The starting design is a helical minibinder of 71 residues, modelled against a flagellar synthesis protein from Oxalobacteraceae.

Target sequence: MDSHEVLSLYESVADITRQMLDAARVGNWEQLAELESRCSTQVAMIKDGEPSAAMTGVVRERKVKIIRKILEDDRQIRDITEPWMARLTTIMNNASNDRNAAQTNPTS

Starting design: SVAEELIELLMKLFKKLKRDDFSEEEVREIIDEIEELAPNVKDDPEKKPAIRFLIAEFKLRIAMRSLEEKQ

Folding the sequences together gives this model.
Amino acid sequence: MDSHEVLSLYESVADITRQMLDAARVGNWEQLAELESRCSTQVAMIKDGEPSAAMTGVVRERKVKIIRKILEDDRQIRDITEPWMARLTTIMNNASNDRNAAQTNPTS
Amino acid sequence: SVAEELIELLMKLFKKLKRDDFSEEEVREIIDEIEELAPNVKDDPEKKPAIRFLIAEFKLRIAMRSLEEKQ
């Protein structure tokens, strides 16, 4: 994978991350979950495909700027989503507890 | 049950990620175990979307750490 292809992947991740932030701000959790999965896949492509030889010069400067933007947007996303993640796990626990109570024979 | 084991693993992961006190190896091993169990929860339509969302969030968390290292 050459430098142009690597930068294109970083740009794609940055675009997806901004879309995740927009979705989080309006509470579109279904879209956010889909985008998170796609973002993770694209970062894996970078991790597996980016050459170990370091980029230099203008290309490296562009890469670092893109990464900074991604991480700043991700930080804002996490500030919004962690309370919603906690609500989801609480809902899952309550649903499981209801099924467990129904399956458990109560002592008379 | 497989669903109850999966929920317990997900809650364990969530607590670790919330505290930000975990190694990549710990989280990867737990995610692999969750993904091995996740296809077996298809009969619980309420839990399956939430589980997939949580798995995606955990994978994204690891991915973002990888990007921090490249900064």

The binder lays its third helix along the target's helices. Its Leu60, Ala63, Met64 and Leu67 meet a largely nonpolar surface that includes target Met20, Val43, Ile70 and Leu71. Binder Phe53 and Leu54, with Leu10 and Phe14 from the first helix, cover a patch around target Met85, Leu88 and Met92. Binder Glu24, Glu57 and Lys70 form salt bridges with target Lys47, Arg78 and Glu50, respectively.

All structures and binding outcomes here are predictions, with no affinity measurements behind them. Each mutant carries replacements in the binder and is compared with the working design, the best so far.

## Mutant 1: M64A

Binder Met64 rests against target Ile70, Leu71 and Asp74. Trimming it to alanine is predicted to impair binding. The mutant has no reliable placement, so its contacts cannot be read, but a methyl group probably leaves empty the space that methionine fills.

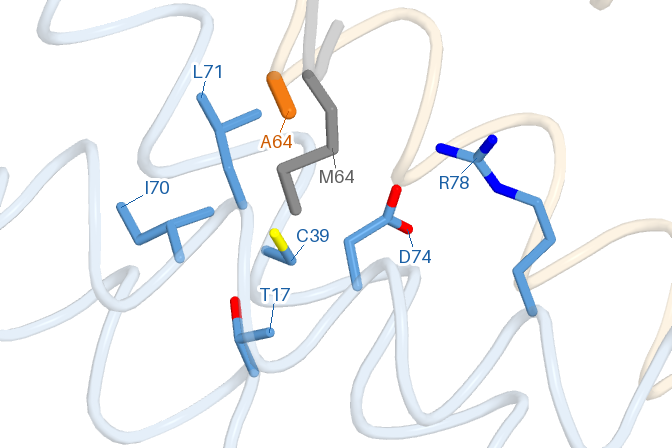
M64A near target Ile70, Leu71 and Asp74, with the old side chain gray, the new one orange and target residues blue. The close-ups each come from a single predicted structure, whose polar contacts are dashed; the text follows the consensus of the predictions, so the two can differ.

## Mutant 2: Q71F

Gln71, the binder's last residue, touches target Ile67. Phenylalanine here is expected to leave affinity about the same. The ring reaches target Val64, Ile67, Arg68 and Leu71, but the salt bridge from binder Glu24 to target Lys47 disappears. Gains and losses may cancel, and the starting design stays.

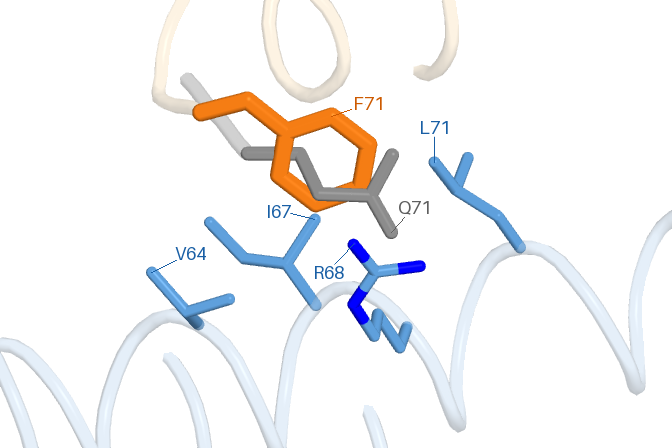
Q71F with target Val64, Ile67, Arg68 and Leu71.

## Mutant 3: K47R, E57D, K59L, R61D

Binder Lys47 grazes target Met92 and Ala95, and binder Lys59 grazes target Ser40. Binder Glu57 pairs with target Arg78 and touches Met85 but lies near the like-charged Glu36, while binder Arg61 leans on Arg78 despite their shared charge.

The mutant underperforms badly in silico and yields no trustworthy complex. Aspartates are short and poor helix formers, which may matter, but no single replacement can be blamed.

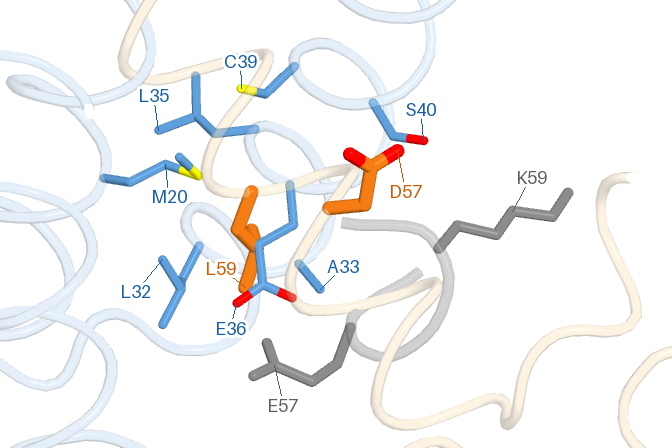
E57D and K59L superposed on the earlier design's pose, near target Leu32, Glu36 and Ser40.

## Mutant 4: F58W

Binder Phe58 has no lasting contact with the target. Tryptophan in its place is expected to reduce affinity, and the docking becomes uncertain. Interface contacts do not explain this; the larger ring may disturb the binder's own packing.

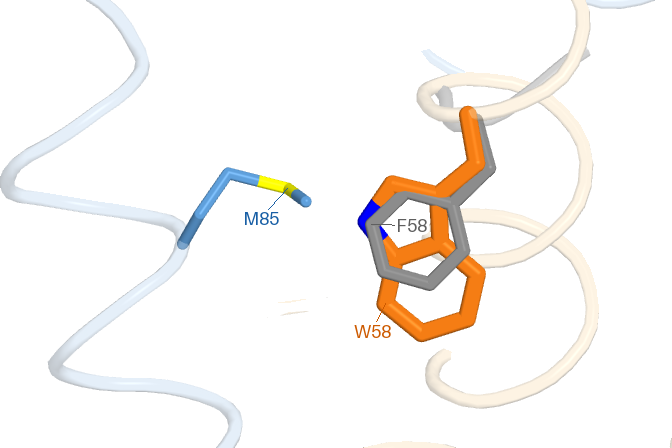
F58W superposed on the earlier design's pose, with target Met85.

## Mutant 5: L54D

Binder Leu54 lies against target Met85 and Met92. The aspartate mutant underperforms in silico, with no dependable bound arrangement. A carboxylate beside methionines would give up water without gaining a charged partner, a plausible cost.

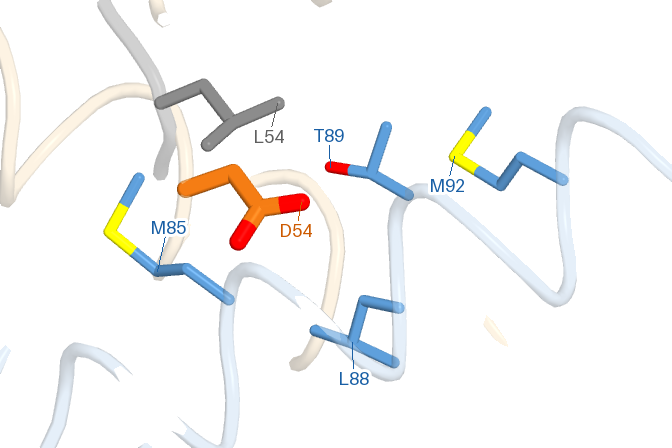
L54D with target Met85, Leu88, Thr89 and Met92.

## Mutant 6: F14Q

Binder Phe14 contacts target Met85. With glutamine, predicted binding is essentially unchanged. Gln14 only brushes Met85, but the binder repositions, bringing its Ile7, Glu8 and Met11 against target Leu88, Met92 and Met85, respectively. These contacts may compensate for the ring. The replacement is not kept.

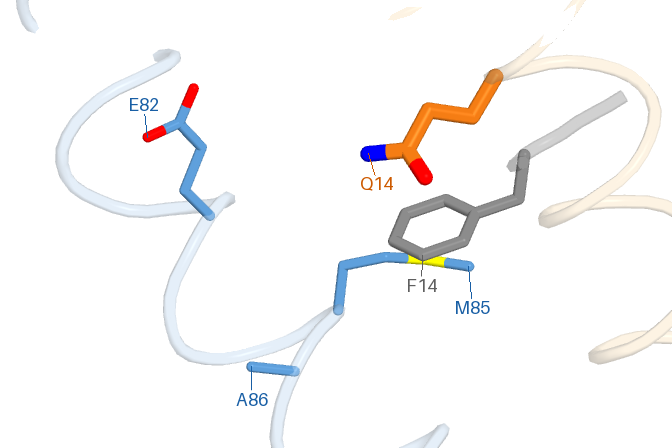
F14Q with target Glu82, Met85 and Ala86.

## Mutant 7: E4Y, E46D, L67P, E68I

Binder Glu4 and Glu46 skim target Asn100 and Ile91, respectively. Binder Leu67 nestles among target Tyr10, Val43 and Ile70, and binder Glu68 touches target Leu71.

Together the replacements are predicted to impair binding severely, and no convincing pose emerges. Proline is a natural suspect because it breaks helical hydrogen bonding, but this mutant cannot separate its effect from the others.

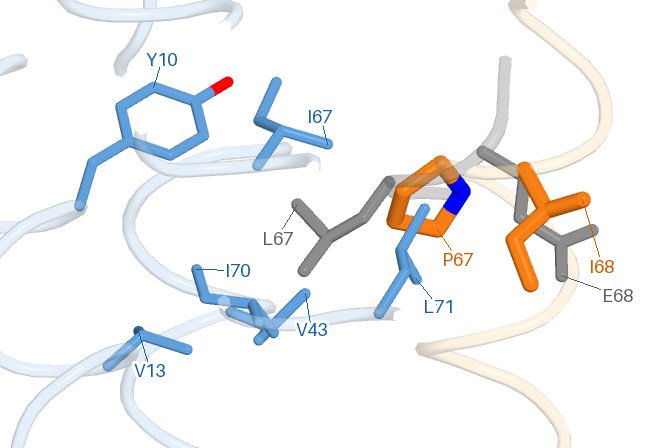
L67P and E68I superposed on the earlier design's pose, near target Tyr10, Val43, Ile70 and Leu71.

## Mutant 8: I7Y

Binder Ile7 makes only glancing contact with target Met92 and Asn93. Tyrosine is expected to enhance affinity greatly, and this mutant becomes the working design.

Tyr7 settles against both residues, suggesting that the longer aromatic side chain spans a gap isoleucine leaves open. Farther away, hydrogen bonds involving backbone atoms link binder Leu60 to target Ser40 and binder Lys70 to target Lys63, while binder Leu54 and Glu57 leave target Met85. The benefit may therefore extend beyond the ring itself.

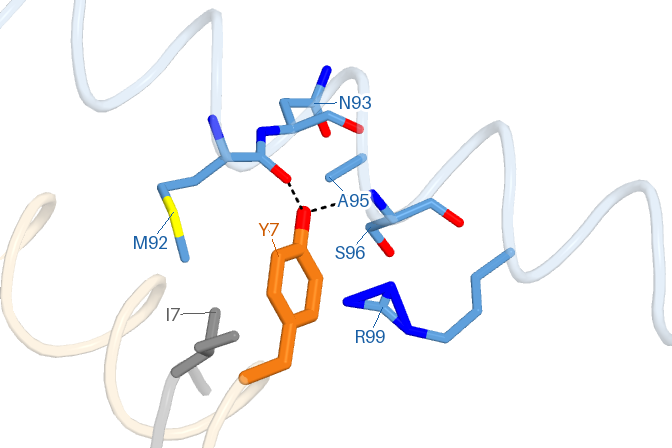
I7Y near target Met92 and Asn93, with the earlier binder superposed on the mutant's pose.

## Mutant 9: P49Q

Pro49, in the binder's third helix, makes no consistent target contact. The glutamine mutant outperforms the working design in silico and takes its place. Gln49 lies against target Trp84. The gain may come from covering that broad ring, from restoring the backbone NH that proline lacks, or from both.

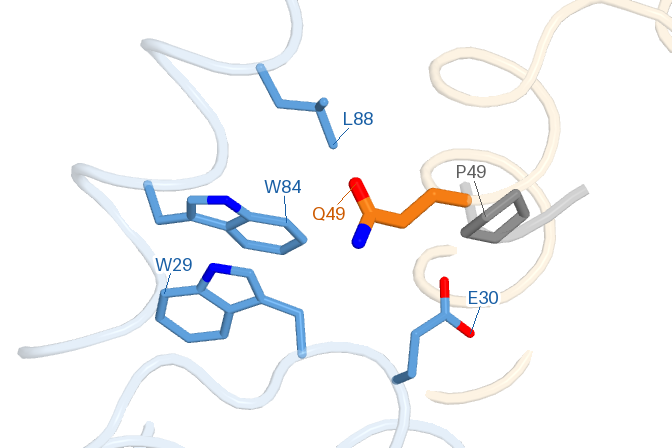
P49Q with target Trp29, Glu30, Trp84 and Leu88.

## Mutant 10: L54F

In the current working design, binder Leu54 has no persistent target contact. Changing it to phenylalanine is predicted to impair binding.

The ring reaches target Met85, Leu88 and Thr89, but binder Gln49 loses target Trp84. Extra bulk may displace useful neighbors. With aspartate also unfavorable earlier, this position seems to prefer a nonpolar side chain of moderate size.

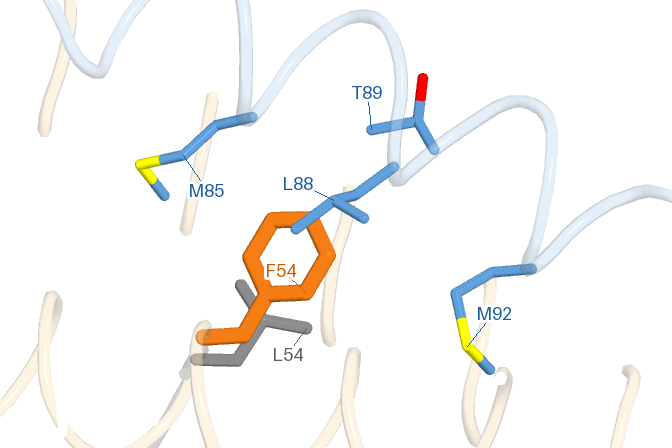
L54F with target Met85, Leu88, Thr89 and Met92.

## Mutant 11: E68I

Binder Glu68 rests against target Leu71. Isoleucine, now tested alone, is expected to reduce affinity sharply.

Ile68 still touches Leu71, but the binder moves and its distant first helix rearranges: Tyr7, Leu10 and Met11 lose target Asn93, Met92 and Thr89, respectively, although Tyr7 finds other partners. The local contact does not explain the penalty. This replacement could also have contributed to mutant 7's result.

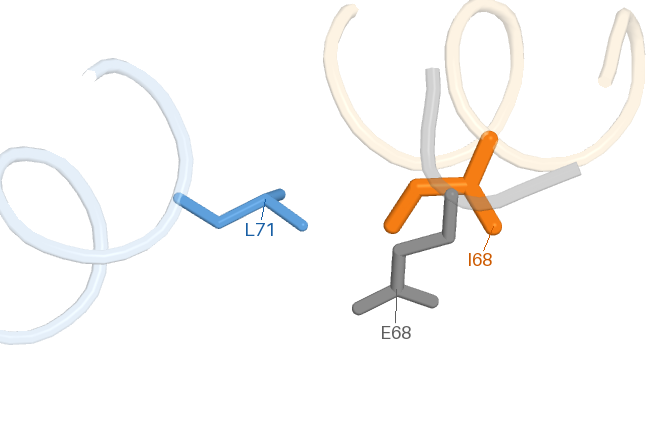
E68I with target Leu71.

## Mutant 12: E57Q

Binder Glu57 bridges to target Arg78 while sitting near the like-charged target Glu36. Its neutral counterpart, glutamine, underperforms in silico.

Gln57 hydrogen-bonds to Glu36 and touches target Met85, but the salt bridge is gone, as are the links from binder Gln49 to target Trp84 and binder Leu60 to target Ser40. In this setting, relieving the repulsion apparently does not repay those losses.

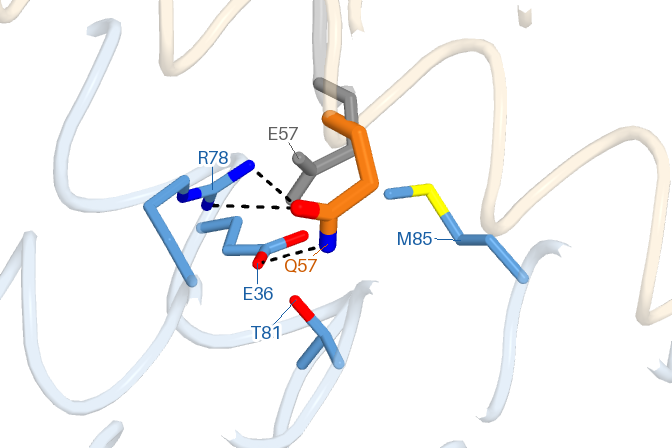
E57Q with target Glu36, Arg78, Thr81 and Met85.

## Mutant 13: F14Q

Binder Phe14 now contacts both Met85 and Thr89 of the target. In this background, glutamine is predicted to impair binding markedly.

Gln14 retains only Met85, the binder slides, and its Tyr7, Leu10 and Met11 lose target Asn93, Met92 and Thr89, respectively. The same replacement was neutral in the starting design, so the ring probably matters more once it supports the arrangement adopted with Tyr7 and Gln49.

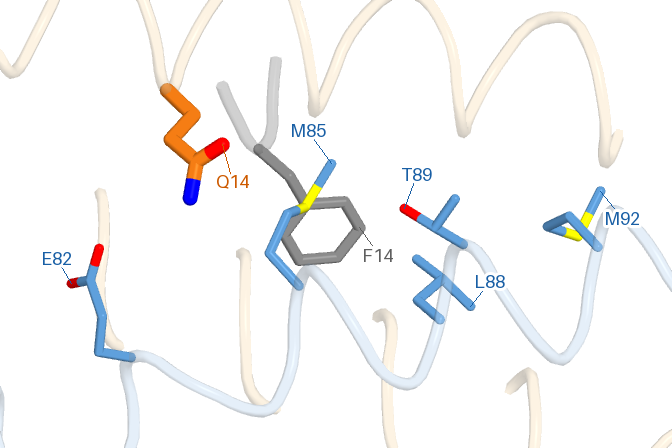
F14Q with target Glu82, Met85, Thr89 and Met92.

## Mutant 14: Y7F, F53I, E57Q, A63N

Binder Tyr7 touches target Asn93, and binder Phe53 sits among target Leu32, Thr81, Trp84 and Met85. Binder Glu57 lies between target Glu36 and Arg78, while binder Ala63 meets target Ser40 and Val43. The combination is expected to enhance affinity and becomes the working design.

The binder reseats itself. Its Phe7 contacts target Met85, Leu88, Thr89 and Met92, a mostly nonpolar patch suited to a ring without a hydroxyl. Binder Ile53 meets target Trp29, Thr81 and Trp84, and binder Gln57 meets target Thr81 and Glu82. Binder Asn63 adds a hydrogen bond to target Ser40, and binder Glu4 gains a salt bridge to target Arg99.

No replacement can take the credit alone. E57Q was unfavorable by itself, and its different partners here suggest that its effect depends on the pose.

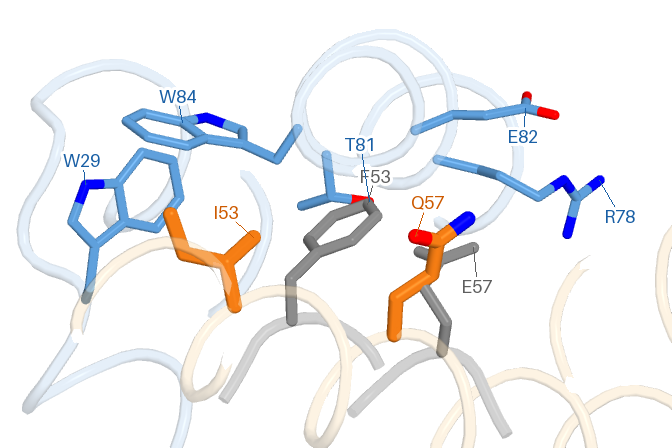
F53I and E57Q near target Trp29, Thr81, Glu82 and Trp84, with the earlier binder superposed on the mutant's pose.

## Mutant 15: K47Y

Binder Lys47 lies along target Ile91 and Met92. The tyrosine mutant performs comparably in silico and is not adopted. Tyr47 keeps those contacts and adds target Leu88, but binder Glu4 loses its salt bridge to target Arg99, perhaps offsetting the gain.

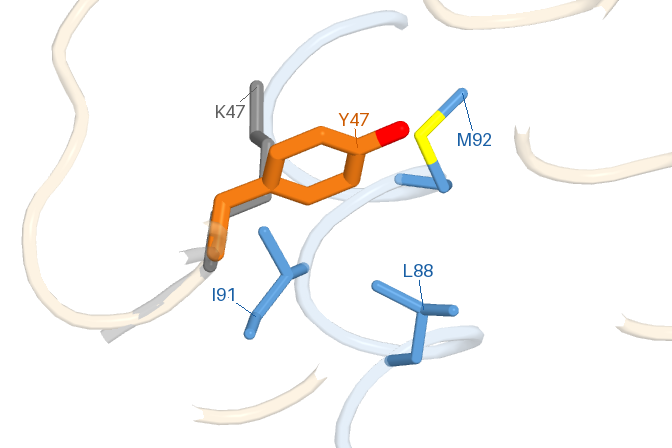
K47Y with target Leu88, Ile91 and Met92.

## Mutant 16: E46Y

Binder Glu46 forms a salt bridge with target Arg87 and touches target Ile91. Tyrosine is expected to make little difference to affinity, so the working design stands. The ring contacts target Trp84 and Ile91, while the salt bridge vanishes and binder Leu54 leaves target Leu88. This looks like an even trade.

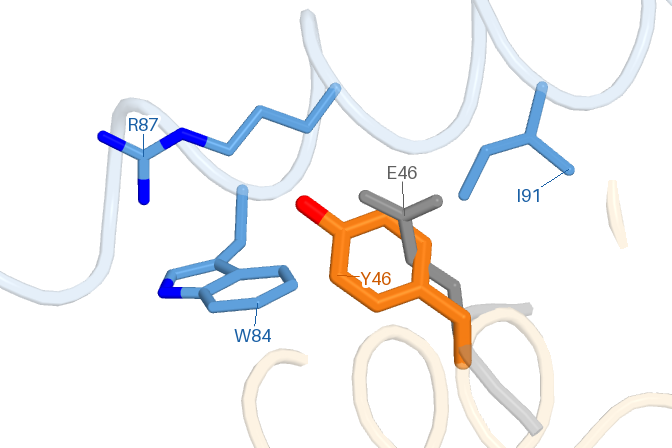
E46Y with target Trp84, Arg87 and Ile91.

## Mutant 17: E46Q

Binder Glu46, still paired with target Arg87 and touching Ile91, now becomes glutamine. Predicted binding again holds level, and the replacement is not retained. Gln46 has no salt bridge and only grazes Ile91, suggesting that the charge pair contributes little.

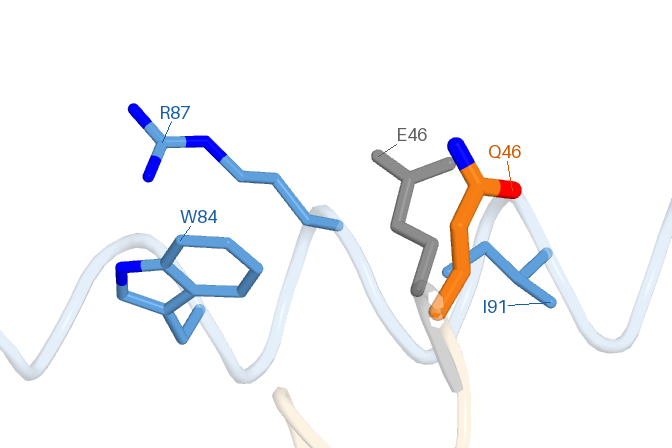
E46Q with target Trp84, Arg87 and Ile91.

## The resulting design and the target's preferences

The best design overall is mutant 14, which differs from the start by I7F, P49Q, F53I, E57Q and A63N. It far outperforms the starting design in silico, and its interface is predicted with confidence.

Final design: SVAEELFELLMKLFKKLKRDDFSEEEVREIIDEIEELAPNVKDDPEKKQAIRILIAQFKLRINMRSLEEKQ

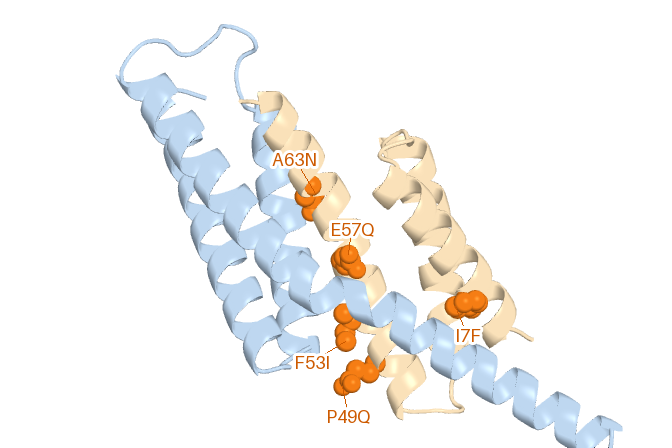
The whole final complex, with the target pale blue, the binder pale orange and side chains that differ from the start as orange spheres.

The predictions favor a binder that covers both nonpolar regions of this target. Around target Met85, Leu88 and Met92, they favor aromatic rings at binder positions 7 and 14 and a leucine at 54. Near target Trp29 and Trp84, glutamine is preferred to proline at binder position 49, with a hydrophobic residue alongside at 53. At the other end, around target Val43, Ile70 and Leu71, they favor a long nonpolar side chain at binder position 64, flanked in the models by Leu60 and Leu67, and they prefer glutamate to isoleucine at 68.

Polar choices depend more on context. Binder Asn63, bonded to target Ser40, and binder Gln57 are supported only as part of a combination, while binder positions 46, 47 and 71 tolerate the single replacements tried. The predictions argue against shrinking binder Met64, putting an acid or a bulky ring at 54, enlarging Phe58, or making position 14 polar in a design like the later ones. They favor added contact only where the rest of the interface stays well seated.